A glutamate next to the C-terminal end of the target sequence offers a binder two kinds of grip: its backbone can pair with a neighbouring chain, and its carboxylate can hold a positive side chain. The target is a DUF1858 domain-containing protein from Bacillota, and the binder is a 125-residue nanobody. All structures and binding outcomes described here are computed, and none has been measured.

Target sequence: MMKIIQLNNSLYDICQKHPEVISIMSELGFTHINKPGLLQTAGKVMTIEKGCKMRGIPFDMVAKTFEQHGFTLMED

Starting nanobody: QVQLVESGGGSVQAGGSLRLSCAASGRTISDHTMAWFRQAPGKERENVAVISPSGDSTYYAESVKGRFTISRDNAKNTVYLQMNSLKPEDTAVYYCAAQRPDTVLVIIRRRFRYWGQGTQVTVSS

Backbone model:
Amino acid sequence: MMKIIQLNNSLYDICQKHPEVISIMSELGFTHINKPGLLQTAGKVMTIEKGCKMRGIPFDMVAKTFEQHGFTLMED
Amino acid sequence: QVQLVESGGGSVQAGGSLRLSCAASGRTISDHTMAWFRQAPGKERENVAVISPSGDSTYYAESVKGRFTISRDNAKNTVYLQMNSLKPEDTAVYYCAAQRPDTVLVIIRRRFRYWGQGTQVTVSS
Repeated sequence: MMKIIQLNNSLYDICQKHPEVISIMSELGFTHINKPGLLQTAGKVMTIEKGCKMRGIPFDMVAKTFEQHGFTLMED
Repeated sequence: QVQLVESGGGSVQAGGSLRLSCAASGRTISDHTMAWFRQAPGKERENVAVISPSGDSTYYAESVKGRFTISRDNAKNTVYLQMNSLKPEDTAVYYCAAQRPDTVLVIIRRRFRYWGQGTQVTVSS
């Protein structure tokens, strides 16, 4: 079964729908995602792809990590 | 190298059905994620449906869910799109596409490396 994460959505919206994404992002090196208020502010204009690109994380590594947690990444 | 050739397009009245086929050659596609995309005039190409290599997992765009069915016959190296209850807004060129087997499964247009030339589907009122 495919669980879908729509990459066009903000990090905030993704984490509201799938709270486990917070820990996945931390695994990928986004240690600040848990700072109080940051997700509710910067997270509303941030995407997974933008955040990973800013930190130099290869997209295939991101996609594989999400796949290992039962998610398939999608972008229309 | 993979060559993809779509067939089965044509004109049909609203409410009608069409079945598209995508025949692959050059290599077997049994280990490829396969998809159908479509492009209406003046619009961006959009994903319609995706099927995993085994056929166990499928995805459908919301606009076609319940009306379209993607399937594959790996023995025939072919992918199908059964389109039922067609609407004028389904009018588009339909493309078959394949991901490389060594890529992670994603549903992202730019990750599909092999593309057919497309087949026209026209749905009239």

Residues are numbered sequentially along each chain, without an antibody numbering scheme. The glutamate is the target's Glu75, which follows a short strand made of Thr72, Leu73 and Met74. The nanobody's CDR3 runs along this strand and also reaches a helix bearing target Phe59, Asp60 and Lys64, while CDR2 lies against target Met2, Ile4 and Met74. Each step mutates the template, meaning the best design so far, which at first is the starting nanobody.

Step 1 makes the mutation Leu105→Phe in CDR3, where the leucine rests against target Met2 and Thr72. Predicted affinity increases greatly, and the variant becomes the template. The phenylalanine touches the same residues, while binder Tyr59 replaces Ser57 as a neighbour of Met2. The broader, flatter ring probably covers this surface more fully, and methionine is often a good partner for aromatic side chains.

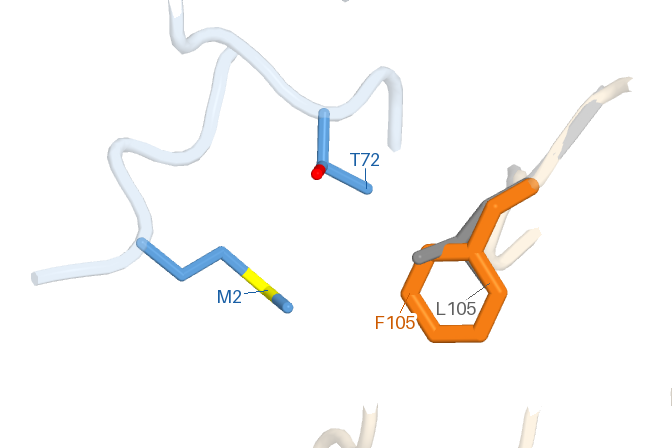
Leu105→Phe beside target Met2 and Thr72, with the old side chain in gray, the new one in orange and target residues in blue. Throughout, dashed lines are the polar contacts of just the one model drawn; the text goes by what most predictions agree on, which may be fewer bonds.

Step 2 introduces Arg110→Tyr, replacing a CDR3 arginine that forms salt bridges with target Glu49 and Glu75. The variant is predicted to bind much more weakly and is set aside. It has no reliable bound pose, so its contacts cannot be described. A neutral phenol presumably cannot stand in for a positive group between carboxylates.

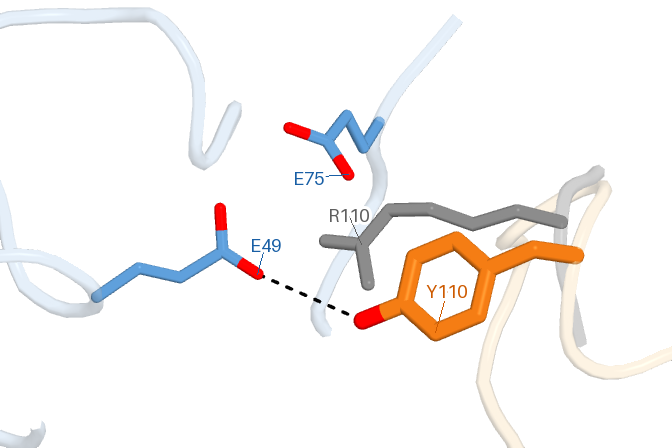
Arg110→Tyr with target Glu49 and Glu75.

Step 3 combines Ile108→His with Arg110→His. The isoleucine nestles among target Leu7, Phe59, Met74 and Glu75, and the arginine pairs with Glu49 and Glu75. The modelled interaction gets much weaker, and the template stays. Again the nanobody cannot be placed with confidence. Histidine is rather polar for the first site and usually uncharged, a drawback at the second, so either mutation could be responsible.

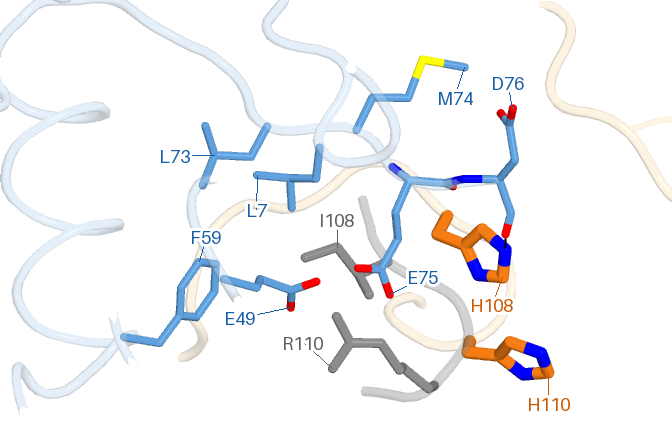
Ile108→His and Arg110→His amid target residues including Leu7, Glu49, Phe59, Met74 and Glu75.

Step 4 pairs Ser57→Lys in CDR2 with Thr103→Gly in CDR3. The serine has no lasting contact in the template, and the threonine only grazes target Lys64 and Glu67. This variant is predicted to bind more tightly, and both mutations join Phe105 in the template. Lys57 forms a salt bridge with target Glu67, the backbone of Gly103 hydrogen-bonds to Lys64, and binder Ile108 now also touches target Leu73. The added charge pair may help, as may a glycine that lets the loop approach the helix, but their shares cannot be separated here.

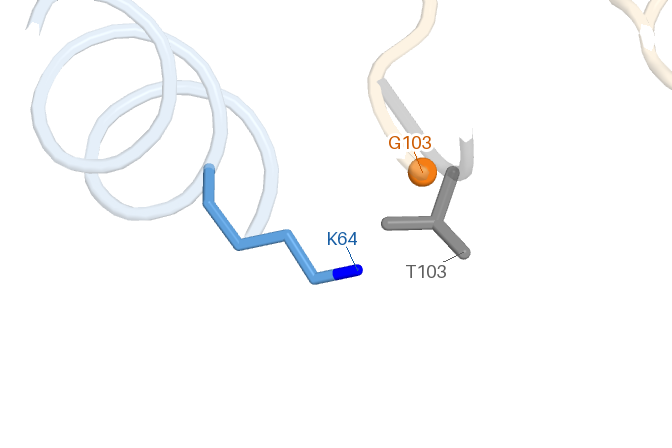
Thr103→Gly next to target Lys64.

In step 5 the mutations are Gly103→Gln and Ile107→Met. The glycine supplies the hydrogen bond to target Lys64, while the isoleucine lies over target Thr72 and Met74 and pairs its backbone with those of Leu73 and Glu75. Predicted affinity decreases sharply, so neither mutation is kept. Gln103 makes no lasting contact, whereas Met107 retains all of the isoleucine's partners. The lost hydrogen bond is the visible change, but methionine could also fit less well against the same neighbours.

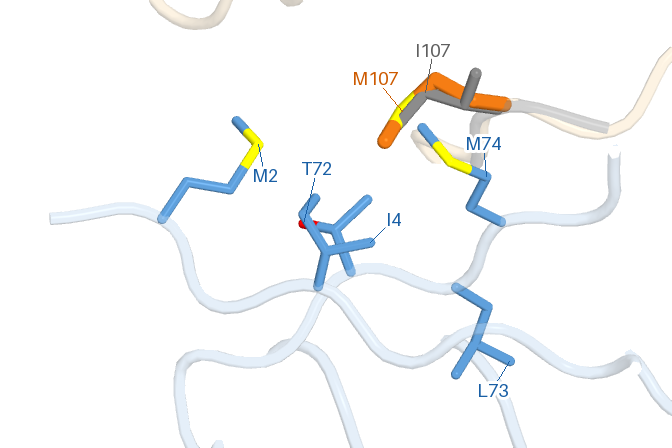
Ile107→Met with target Met2, Ile4, Thr72, Leu73 and Met74.

Step 6 reverses a charge in CDR3 with Arg109→Glu, at a residue that has no consistent partner on the target. Predicted affinity is essentially unchanged, and the template is retained. The glutamate finds no partner either. Although its neighbours in the loop engage the target, this side chain seems to lie outside the interface.

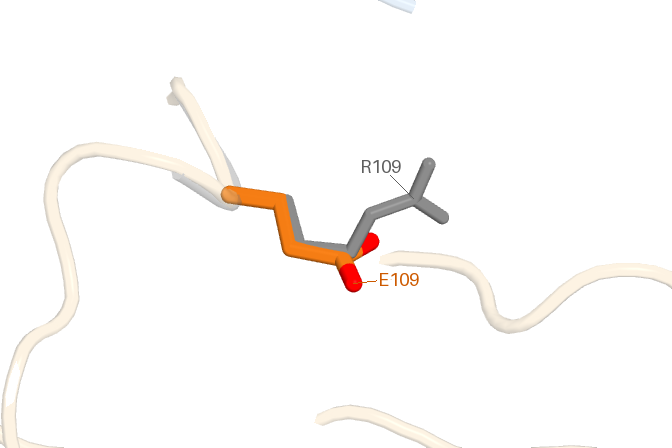
Arg109→Glu, with no target residue near enough to be drawn.

Step 7, Arg113→Ala, trims another CDR3 arginine that makes no sustained contact with the target. The modelled interaction stays about as strong, and the mutation is not carried forward. Alanine is equally out of contact. Together with the previous step, this suggests that positive charge adds little unless it meets a specific acidic partner.

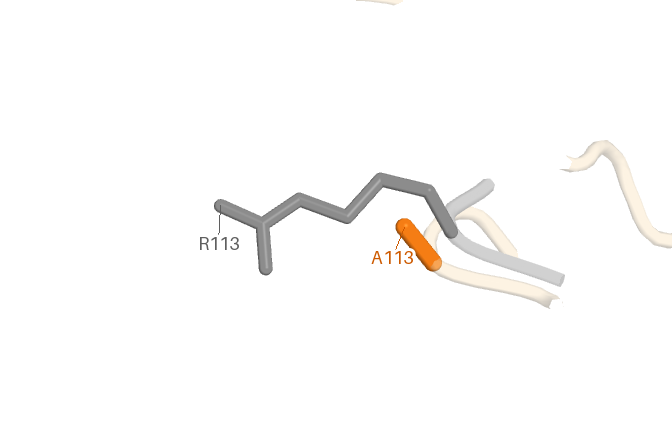
Arg113→Ala, with no target residue within drawing distance.

Step 8 turns to CDR2 with Tyr59→Ile. The tyrosine covers a hydrophobic patch formed by target Met2, Ile4 and Met74. The variant is predicted to bind far more weakly and is dropped. Ile59 still touches Met2 and Ile4 but trades Met74 for Thr72. Binder Lys57 gains contact with Met2, while binder Ile108 loses target Leu73 and Met74. The shorter side chain apparently cannot span the patch, and the disturbance seems to spread to CDR3.

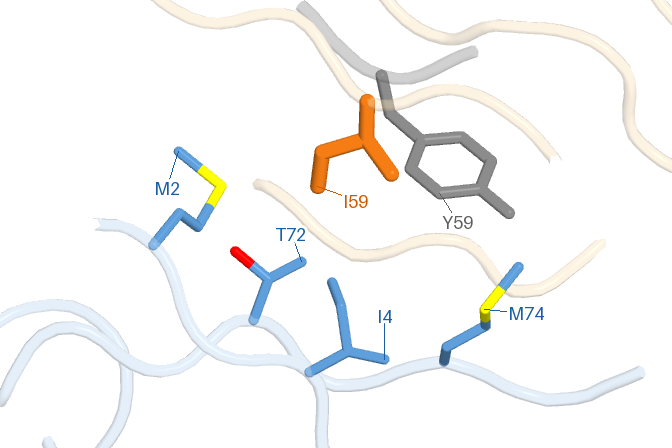
Tyr59→Ile against target Met2, Ile4, Thr72 and Met74.

Step 9 applies Tyr59→Ile together with Ile108→Tyr. Tyr59 sits on its hydrophobic patch, and Ile108 is surrounded by target Leu7, Phe59, Leu73, Met74 and Glu75. Predicted affinity decreases steeply, leaving the template as it is. No dependable pose emerges. Tyrosine may be too bulky for position 108, but Ile59 alone already carries a large penalty, so the effect of Tyr108 remains uncertain.

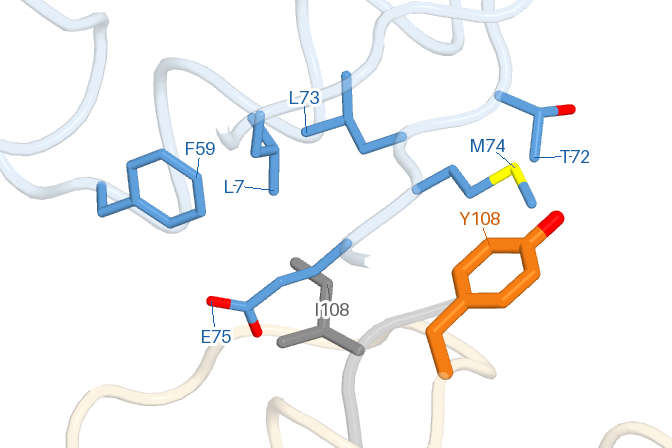
Ile108→Tyr among target Leu7, Phe59 and Thr72 through Glu75.

Step 10 joins Tyr59→Lys to Arg111→Leu. The tyrosine contacts target Met2, Ile4 and Met74, and the CDR3 arginine leans on target Phe59 while forming a salt bridge with Asp60. The modelled interaction becomes far weaker, and the pair is discarded. The bound arrangement is too uncertain to inspect. Plausibly, lysine brings a charge to a nonpolar patch while leucine removes one from an acidic site, though neither effect is isolated.

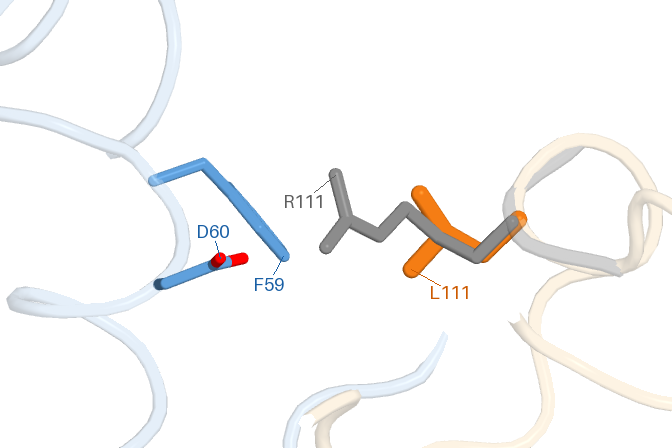
Arg111→Leu near target Phe59 and Asp60, with the variant laid onto the template's pose.

Step 11 makes the single mutation Gly103→Arg, where the glycine backbone bonds to target Lys64. Predicted affinity decreases, and glycine stays. Arg103 merely brushes target Lys64 and Glu67, the hydrogen bond is gone, and binder Ile108 no longer reaches target Leu73. The contacts resemble those of the original threonine, and glutamine also lacks the bond, so a side chain here probably hinders the backbone's approach to Lys64.

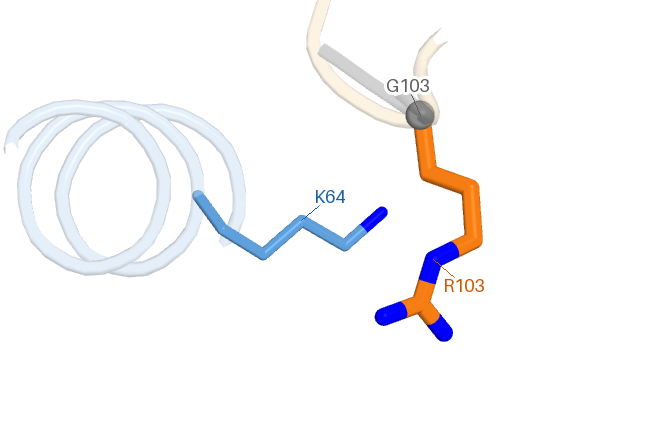
Gly103→Arg beside target Lys64.

Step 12 is Tyr59→Val, replacing the ring that lies across target Met2, Ile4 and Met74. The variant is predicted to bind more weakly and is not adopted. Like isoleucine, valine touches Met2, Ile4 and Thr72, and binder Ile108 loses target Leu73 and Met74. Loss of the ring is again the likely cause, although the contacts do not explain why valine costs less than isoleucine.

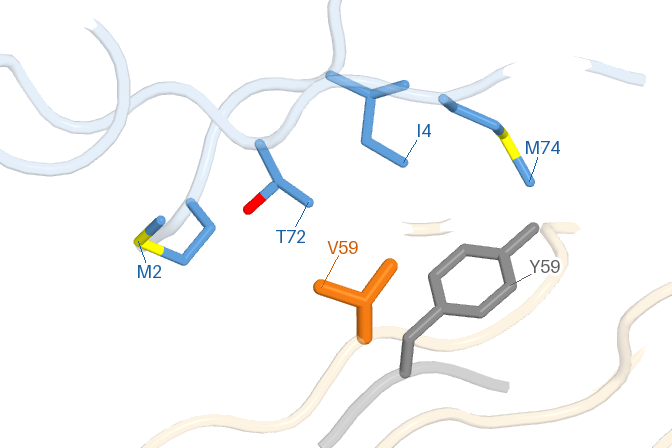
Tyr59→Val with target Met2, Ile4, Thr72 and Met74.

Step 13 combines Gly103→Gln and Arg110→His, changing the glycine bonded to target Lys64 and the arginine held by target Glu49 and Glu75. The modelled interaction gets weaker, and the template stands. Gln103 has no stable partner, and His110 keeps a hydrogen bond to Glu75 in place of the salt bridges. Binder Ile108 loses target Leu7, and binder Asp102 is no longer close to the like charge of target Asp60. The loss is milder than in step 3, which hints that His108 does harm there, although the templates differ.

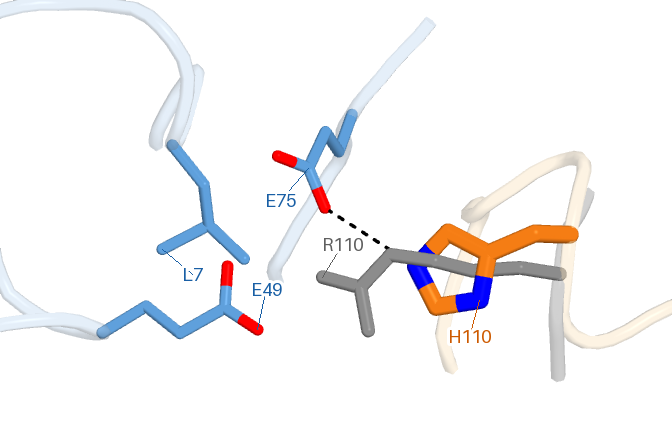
Arg110→His near target Leu7, Glu49 and Glu75.

Step 14 introduces Thr58→Leu in CDR2, where the threonine makes only glancing contact with target Met2. The variant is predicted to bind about as tightly as the template, which remains in place. Leucine touches Met2 just as lightly, so its extra hydrophobic surface probably has nothing to bury itself against.

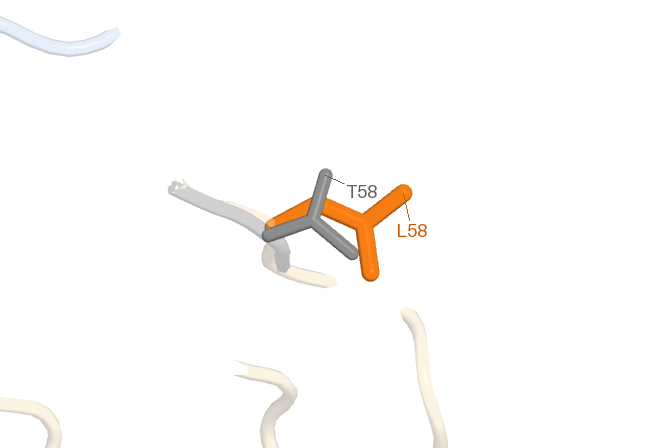
Thr58→Leu, with no target residue close enough to appear.

Step 15 brings together Ile107→Val and Arg110→Asp. The isoleucine covers target Thr72 and Met74, and the arginine bridges target Glu49 and Glu75. Predicted affinity decreases by a wide margin, and both mutations are left behind. Val107 preserves the backbone pairing and the Met74 contact but loses Thr72, while Asp110 has no regular contact. A carboxylate facing glutamates should be repelled, and the shorter valine may add to the loss.

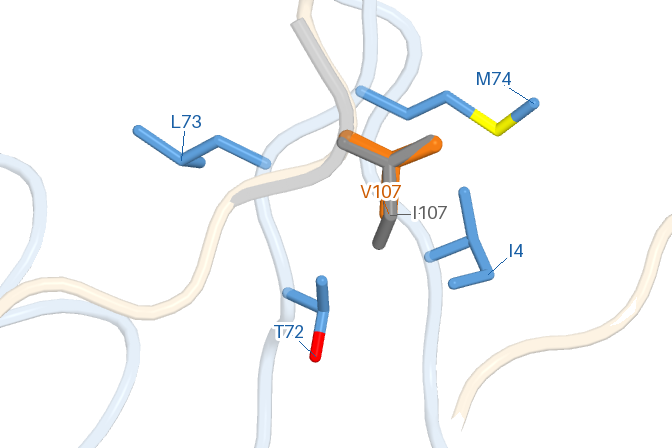
Ile107→Val alongside target Ile4, Thr72, Leu73 and Met74.

Step 16 couples Tyr59→Leu with Gly103→Lys, altering the ring on the hydrophobic patch and the glycine bonded to target Lys64. The variant is predicted to bind much more weakly, so the template is unchanged. Leu59 keeps target Met2, Ile4 and Met74 as neighbours, but Lys103 loses the hydrogen bond and only skims target Glu67. Binder Phe105 gains a backbone hydrogen bond to Glu67, while binder Val104 parts from target Asp60 and binder Ile108 from target Leu73 and Met74. Both mutations may contribute, since each position is sensitive when changed alone.

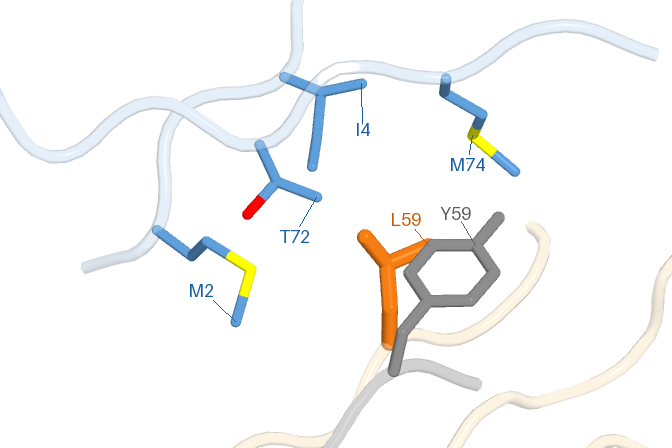
Tyr59→Leu facing target Met2, Ile4, Thr72 and Met74.

Step 17 makes Ile107→Met by itself, at the residue that lies over target Thr72 and Met74 and pairs with the backbone of Leu73 and Glu75. The modelled interaction gets much weaker, and isoleucine is retained. Methionine keeps all these contacts, so they do not explain the result. One possibility is that the β-branched isoleucine steadies the extended backbone and fits more snugly than a long, flexible chain. This mutation alone could account for the large loss in step 5.

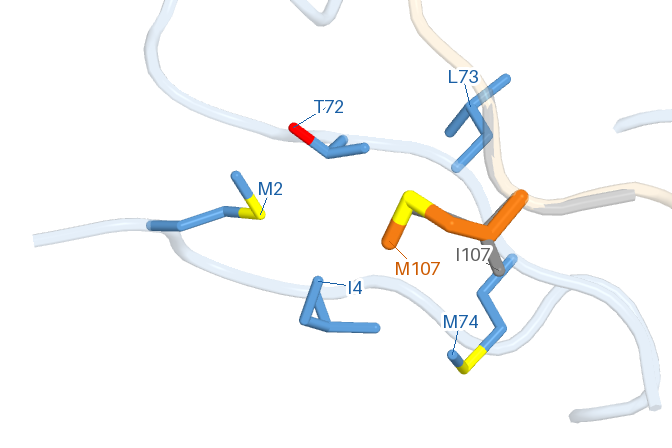
Ile107→Met beside target Met2, Ile4 and Thr72 through Met74.

The best design overall is the template formed in step 4. It carries Ser57→Lys, Thr103→Gly and Leu105→Phe, has a confidently modelled interface, and is predicted to bind far more tightly than the starting nanobody.

Final nanobody: QVQLVESGGGSVQAGGSLRLSCAASGRTISDHTMAWFRQAPGKERENVAVISPSGDKTYYAESVKGRFTISRDNAKNTVYLQMNSLKPEDTAVYYCAAQRPDGVFVIIRRRFRYWGQGTQVTVSS

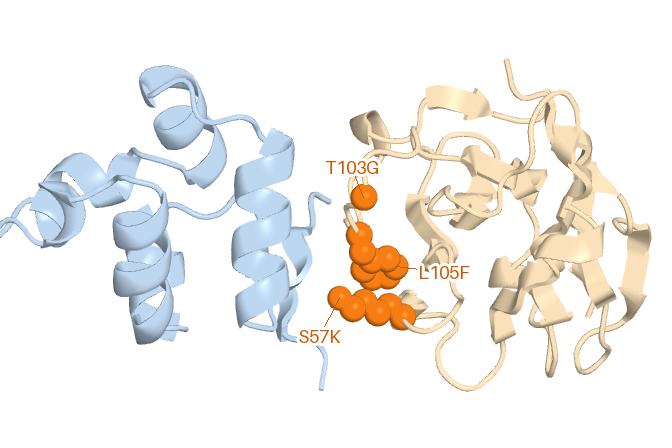
The whole final complex, with the target in pale blue, the binder in pale orange and side chains that differ from the start as orange spheres.

For this target, the predictions favor a CDR3 that pairs its backbone with target Leu73 and Glu75, supported by closely fitted nonpolar side chains. On the binder these are isoleucine at 107, probably isoleucine at 108, and aromatic rings at 59 and 105 over the surface around target Met2. At the rim they favor positive charges with definite partners: Arg110 for target Glu49 and Glu75 and, on evidence from paired mutations only, Arg111 for Asp60 and Lys57 for Glu67. Glycine is preferred at 103, where the backbone meets target Lys64, while binder positions 58, 109 and 113 tolerate the substitutions tried. The changes to avoid, by these predictions, are an aliphatic replacement for Tyr59, a long side chain at 103, methionine at 107, and a neutral or acidic residue at 110.